Engineer: The target is a DUF4279 domain-containing protein from Pirellulaceae: MTSQYAYFQVTGCGDPGVVTKAVGIDPSSCNSSAEINPKTKCPWGVMKWRLDSGEPDDASVQQHVDSILLWLNRRPSAVKELCDEYDLTLHICCRASDTFGMHLTRDQTRLLGQLGIAIDYDGYVDDRKTIECEL

The starting design is an 82-residue minibinder: MKEIYSEDEGGVSVRAYQEDNEDGTVSIIAKVSADDIEPEFDDAYFALSIDLADEFDIFESDYEKKDGEMYLYMSAKVLKKN

Folding the sequences together gives this model.
């Protein structure tokens, strides 16, 4: 049994609307640095802009990554330019009951590198219940 | 319209063509097709984008998949060659 989730995240300073304009798609969620984090009751302290893959939990990592890259590759110059001012990260969370594998294709990896996107992978082995990825 | 890319491998065909625009940008139109196999269109799209990035600064890209083929439409600026 394998469950996975992925999202693209931009962090830094400034208005998340700048990222929306550059990427050309509305985020799944975003916040300014001053906005209050409802969990901690303190300001976030950093701008965050997040785009979920939109794939179900039983989709492969490749499917999650493909969906994100199909969006980002619509504006590749603008996405690449964001990395001059922002941290761009593809977050992947994977949960399995015994063992699991992750495979990214050569072209997925090359395109992520070309766009300046780091990968943050959080793998978890558990047989109890699904655990959401840490931000 | 000028052919700028031609690749045939494993029964999959990729052809790309360049058209110059009045404003100095270029339009790139590409077609991915296969004879008797279903090509992996996402991989072909990414591979073509990567290969073209050496010569073109692609600022807009879109695709459409229909009838067992994929059509790509890109807008770019020509990069200075070394």
């Amino acid at each position: 049994m394998t469950s996975q989730y992925a999202y693209f995240q931009v962090t830094g300073c400034g208005d998340p609307g700048v990222v929306t304009k550059a990427v050309g798609i509305d985020p799944s969620s975003c916040n300014s640095s001053a906005e209050i984090n409802p969990k901690t009751k303190c300001p976030w302290g950093v701008m965050k802009w997040r785009l979920d893959s939109g794939e179900p939990d039983d989709a492969s990592v490749q499917q999650h990554v493909d969906s994100i890259l199909l969006w980002l590759n619509r504006r590749p110059s603008a996405v690449k330019e964001l990395c001059d001012e922002y941290d761009l990260t593809l977050h992947i969370c994977c949960r399995a009951s015994d063992t699991f594998g992750m495979h990214l294709t050569r072209d997925q990896t090359r395109l992520l590198g070309q766009l300046g996107i780091a990968i943050d992978y959080d793998g978890y082995v558990d047989d109890r219940k699904t655990i959401e990825c840490e931000l | 319209m000028k052919e700028i890319y031609s690749e045939d491998e494993g029964g999959v065909s990729v052809r790309a063509y360049q058209e110059d625009n009045e404003d100095g940008t270029v339009s790139i139109i590409a077609k991915v097709s296969a004879d008797d196999i279903e090509p992996e269109f996402d991989d072909a799209y990414f591979a073509l984008s990567i290969d073209l990035a050496d010569e073109f600064d692609i600022f807009e890209s879109d695709y459409e998949k229909k009838d067992g083929e994929m059509y790509l439409y890109m807008s770019a600026k020509v990069l200075k060659k070394n």

How does it sit?

Analyst: All structures and outcomes here are computed predictions, with no binding measured. The binder uses helix 1 and strand 4, within positions 42 to 63; every higher number I mention is the target's. On the helix, F46 and I50 cover a patch including target L69, L70 and L111, S49 hydrogen-bonds to N73, and D51 pairs with R110. On the strand, I58 and S61 form backbone hydrogen bonds with target S77 and R74.

Engineer: Binder D62 forms a salt bridge with target R74, and Y63 rests on L70. Does binding get worse or better with D62L/Y63F?

Analyst: Much worse, most likely, with no reliable pose. Losing the charge pair or the tyrosine hydroxyl could be responsible.

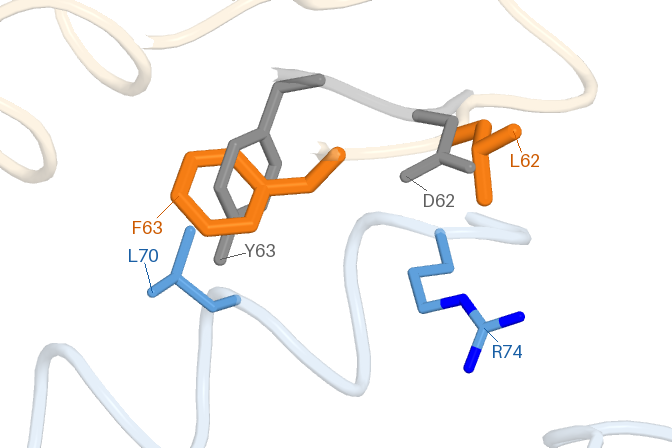
D62L/Y63F, with old side chains gray, new ones orange, and target L70 and R74 blue. Each close-up shows one of several predicted models, with close polar atoms joined by dashes; the text goes by what most predictions agree on, which may be fewer bonds.

Engineer: On the helix, A47 grazes target D107, while I50 contacts D107, R110, L111 and Q114. Is binding preserved in A47D/I50M?

Analyst: No, it's predicted to fall sharply, leaving the placement uncertain. Aspartate may be repelled by D107, though methionine could contribute.

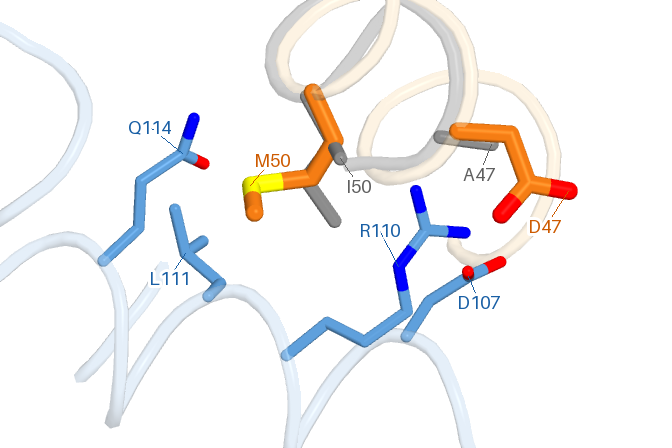
A47D/I50M overlaid on the earlier pose, with target D107, R110, L111 and Q114.

Engineer: Would F46I/A47V, changing the ring on the target's leucines and the alanine beside D107, compromise the hold?

Analyst: Yes, likely severely. No convincing complex emerges. Both replacements are beta-branched, which helices tend to disfavor, and isoleucine may not fill the ring's space.

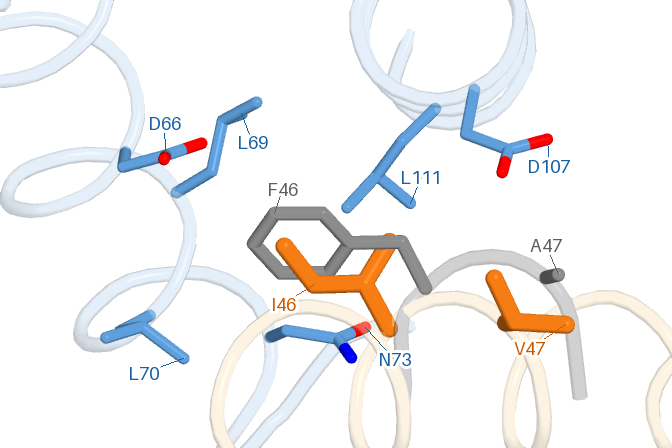
F46I/A47V with target D66, L69, L70, N73, D107 and L111.

Engineer: A47G/D54E changes that same alanine and a helix aspartate with no lasting target contact. Would it help or hurt?

Analyst: Help greatly, by prediction, so this mutant becomes the current lead. G47 still grazes D107 and E54 has no steady partner, but binder D43 gains a hydrogen bond to target T105, and F46 reaches Q108. Removing the methyl may let the helix settle closer, although neither change is isolated.

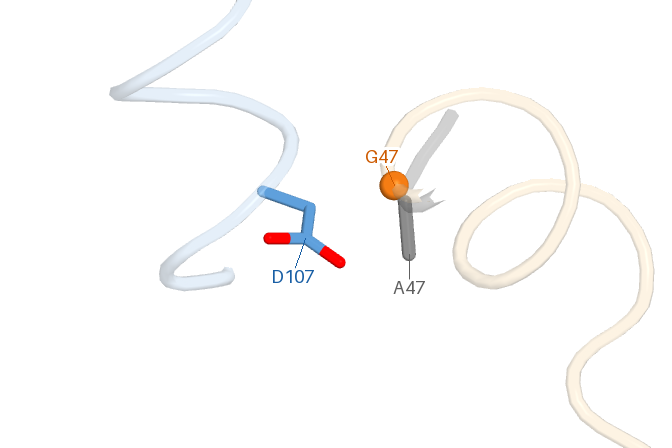
A47G beside target D107.

Engineer: D43 now bonds to target T105 and lies against the like-charged D107; Y63 still touches L70. Is binding worse or better with D43T/Y63D?

Analyst: Far worse, most likely, and without a dependable pose. Aspartate is probably a poor neighbor for leucine, and threonine may miss the T105 bond.

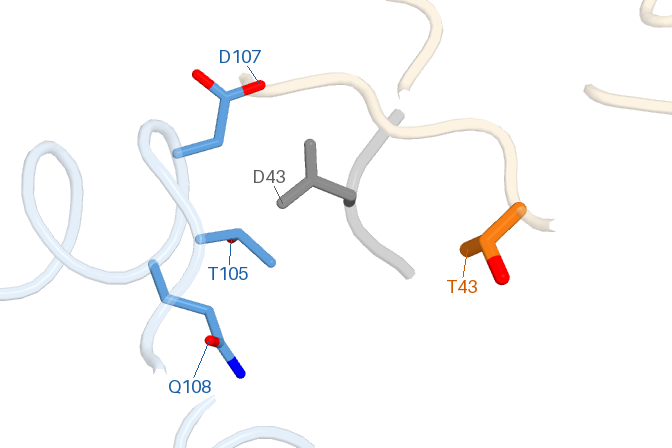
D43T overlaid on the earlier pose, with target T105, D107 and Q108.

Engineer: Helix residue Y45 lies on target L70 and N73, while strand residue F59 skims R74, R75 and S77. Does Y45I/F59H preserve binding?

Analyst: No, predicted binding is reduced. I45 keeps L70 but loses N73, and H59 stays peripheral. Binder Y63 gains contact with R74 and hydrogen bonds to N73 and the L70 backbone, so the contacts don't readily explain the decline.

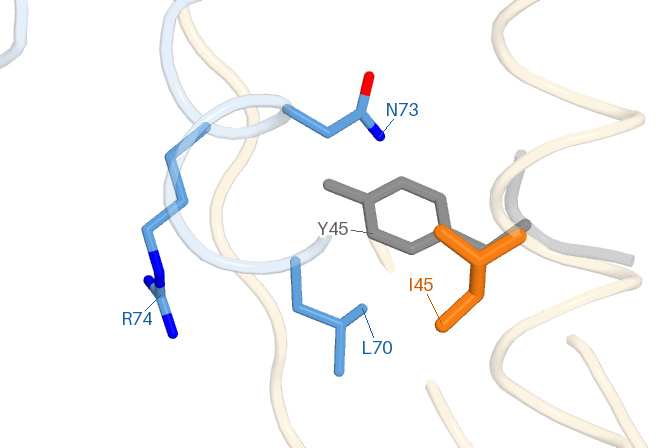
Y45I with target L70, N73 and R74.

Engineer: G47 brushes target D107, and S49 hydrogen-bonds to N73. Would G47H/S49N compromise the hold?

Analyst: Yes, probably badly. Each new side chain bonds to and presses against its partner, but D43 loses T105 and F46 loses Q108. The extra bulk may prop the helix away.

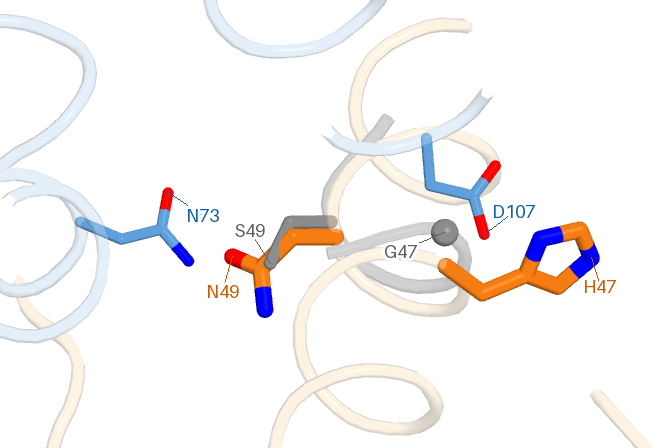
G47H/S49N with target N73 and D107.

Engineer: I50 meets target D107, R110 and L111; S61 lies against R74, bonded backbone to backbone. Would I50T/S61M help or hurt?

Analyst: Hurt considerably, in the prediction, with no clear docking. Threonine may suit the helix poorly, and methionine may crowd the backbone pairing.

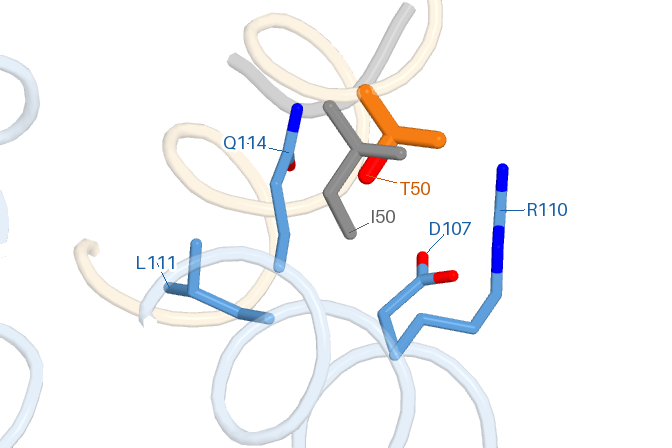
I50T overlaid on the earlier pose, with target D107, R110, L111 and Q114.

Engineer: D43S/S61G shortens the residues bonded to target T105 and R74. Worse or better?

Analyst: Much worse, most likely; the binder finds no settled position. Serine may fall short of T105, and glycine may loosen the strand.

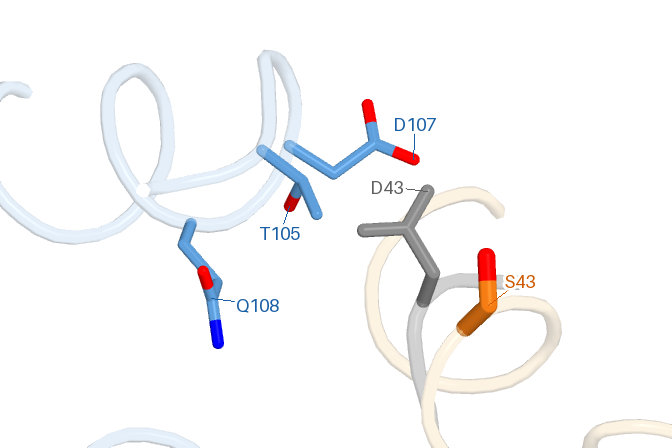
D43S with target T105, D107 and Q108.

Engineer: On the helix, D42 touches target L70 and the like-charged D66, while I50 still meets D107, R110 and L111. Is binding preserved in D42T/I50A?

Analyst: Preserved and improved, as modelled, making this the current lead, with A47G/D54E retained. T42 rests on D66; A50 touches R110, and its backbone bonds to Q114. Binder Y45 gains a hydrogen bond to N73, while D43 loses its bond to T105. Relieving charge repulsion is a plausible reason, though alanine may contribute.

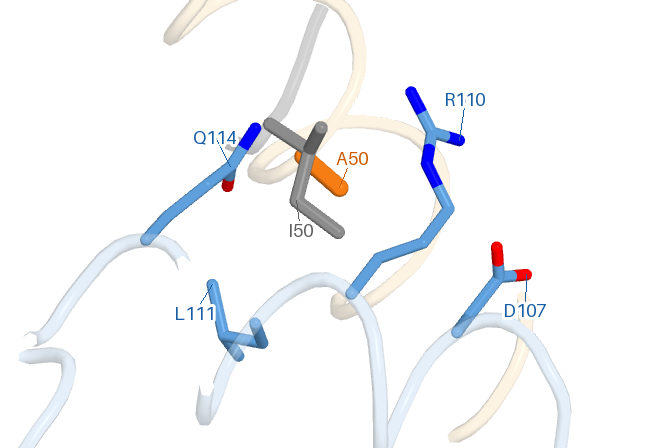
I50A with target D107, R110, L111 and Q114.

Engineer: D43 now sits near target D66, and F59 skims R74 through S77. Would D43R/F59W compromise the hold?

Analyst: Unlikely; it probably stays about the same, and the current lead stands. R43 only grazes D107 and W59 remains peripheral, suggesting neither position bears much load here.

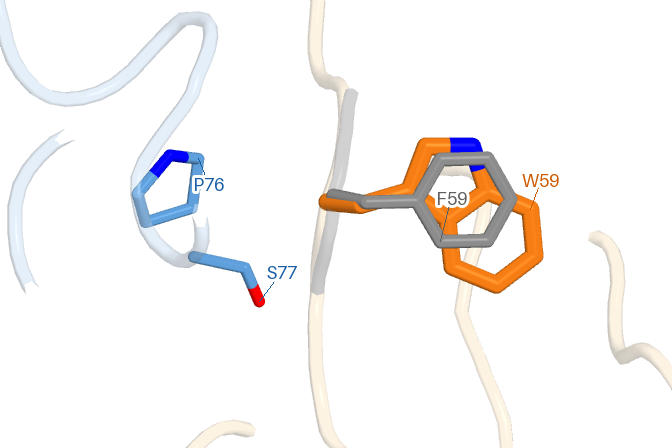
F59W with target P76 and S77.

Engineer: A50 contacts target R110 and Q114; I58 rests on P76 and bonds through its backbone to S77. Would A50T/I58N help or hurt?

Analyst: It's expected to hurt greatly, and no trustworthy pose results. Asparagine probably sacrifices the nonpolar fit against proline, and threonine may again strain the helix.

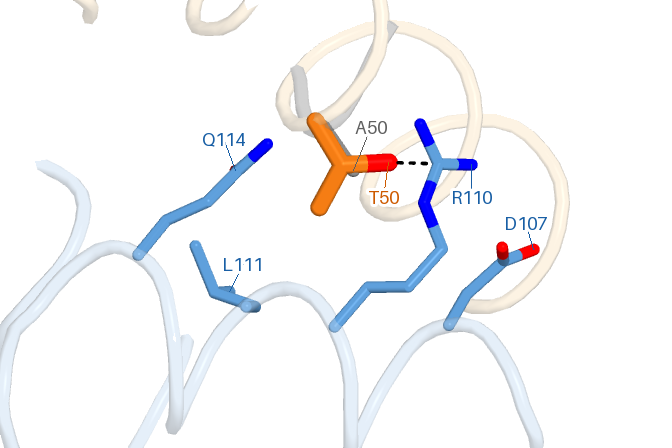
A50T with target D107, R110, L111 and Q114.

Engineer: T42N/A50I replaces the threonine on target D66 and restores isoleucine beside R110. Does binding get worse or better?

Analyst: Most likely neither, so the current lead stays. N42 bonds to D66 and touches L70, and I50 regains D107 and L111. D43 recovers its T105 bond, while Y45 loses its N73 bond. That fits an uncharged position 42 mattering more than alanine versus isoleucine at 50.

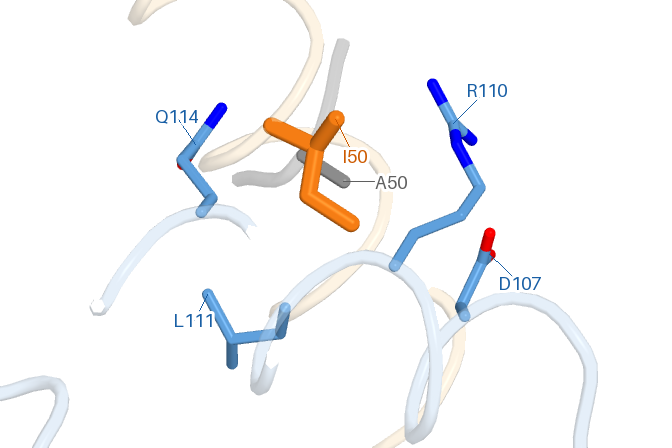
A50I with target D107, R110, L111 and Q114.

Engineer: G47 lightly touches target D107 and R110, and S61 pairs with R74. Does G47A/S61A preserve binding?

Analyst: No, predicted binding drops steeply. A47 presses on D107, while A61 keeps serine's R74 contacts. I suspect the added methyl obstructs the helix, but the lost hydroxyl could matter too.

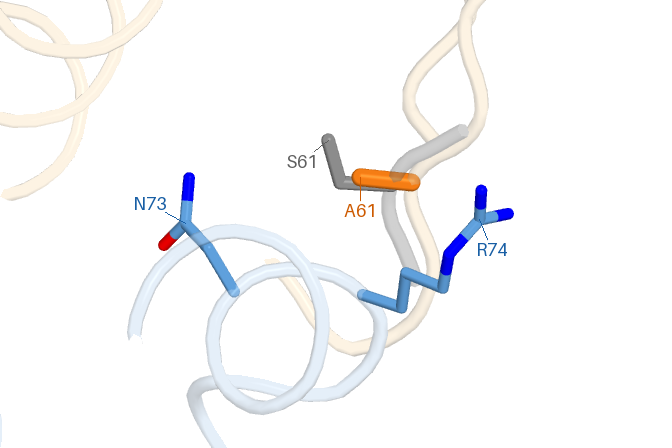
S61A with target N73 and R74.

Engineer: F46 now nestles among target D66, L69, L70, Q108 and L111, with S61 still on R74. Would F46I/S61L compromise the hold?

Analyst: Yes, likely severely, with no credible placement. Isoleucine may underfill that site, and leucine may crowd the strand.

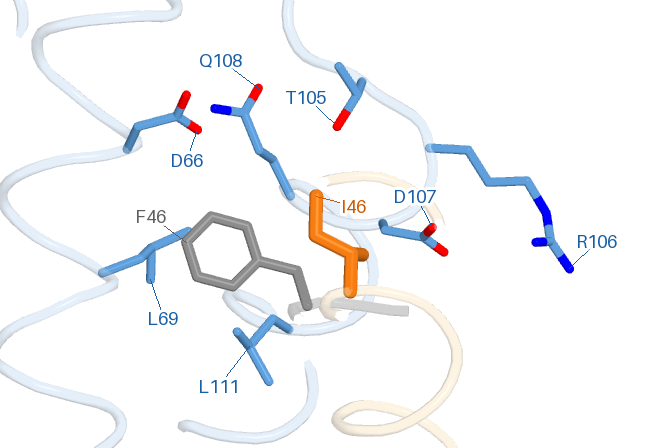
F46I overlaid on the earlier pose, with target D66, L69, T105, R106, D107, Q108 and L111.

Engineer: Y45 touches target L70 and bonds to N73; F59 still skims R74 through S77. Would Y45L/F59I help or hurt?

Analyst: Neither, really, by prediction, so it isn't kept. Both new residues make only glancing contact, and I58 loses a bond to S77. However, T42 reaches L70 and D43 bonds to T105, albeit near the negative D107. Gains and losses may cancel.

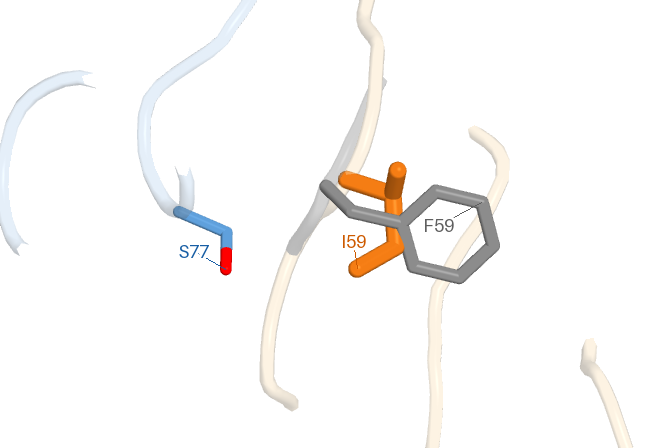
F59I beside target S77.

Engineer: T42 rests on target D66, and S49 bonds to N73. Is T42Q/S49N worse or better?

Analyst: Far worse, most likely. Q42 keeps D66, and N49 keeps the bond while pressing against N73. No lost contact explains it, though position 49 may have little room.

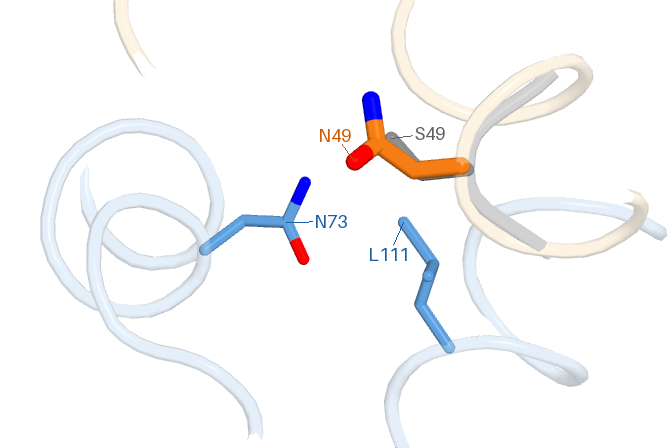
S49N with target N73 and L111.

Engineer: F46I/S49V changes the ring on the target's leucines and the serine bonded to N73. Is binding preserved?

Analyst: No, it's predicted to be greatly reduced, with the pose unresolved. Valine cannot supply serine's side-chain hydrogen bond, and losing the ring probably adds to the cost.

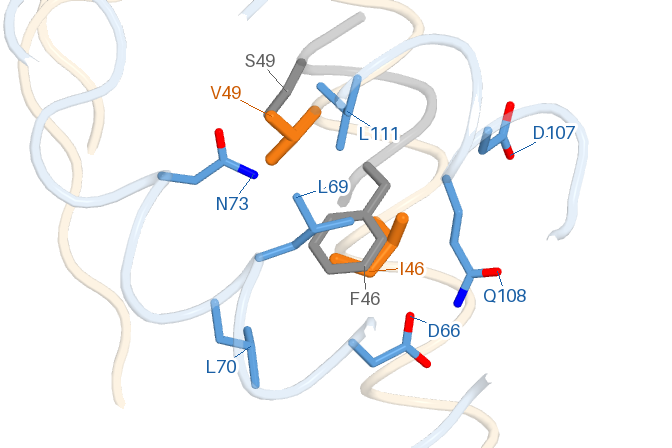
F46I/S49V with target D66, L69, L70, N73, D107, Q108 and L111.

Engineer: Which design comes out best overall?

Analyst: The one carrying D42T/A47G/I50A/D54E, predicted to bind far better than the start: MKEIYSEDEGGVSVRAYQEDNEDGTVSIIAKVSADDIEPEFTDAYFGLSADLAEEFDIFESDYEKKDGEMYLYMSAKVLKKN

Its interface is confidently modelled, with binder D51 and E54 both forming salt bridges to target R110.

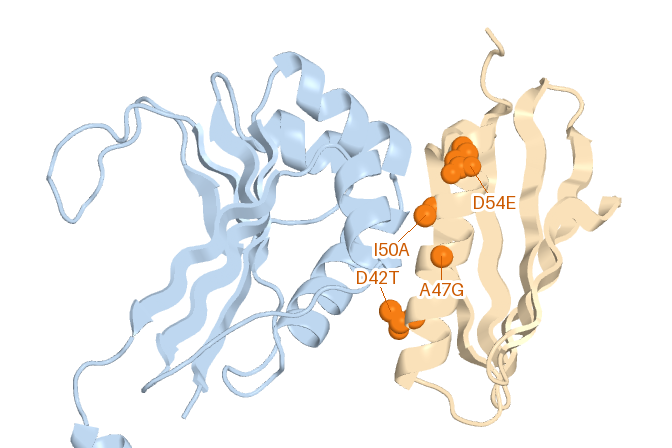
The final complex, target pale blue and binder pale orange, with side chains changed from the start as orange spheres.

Engineer: What does this target want from a binder?

Analyst: The predictions favor a close-fitting helix, with phenylalanine at 46 on the target's leucines, glycine at 47 beside D107, serine at 49 for N73, and acidic residues near R110. They favor neutral threonine or asparagine at 42 beside D66, and accept alanine or isoleucine at 50. On the strand, they favor nonpolar I58 on P76, small S61 pairing with R74, and Y63 on L70. Positions 43, 45 and 59 tolerate some replacements.

They disfavor mutants that enlarge 47 or 49, put isoleucine at 46 or threonine at 50, or replace I58, S61 or Y63. Because the changes come in pairs, each single-position preference remains an inference.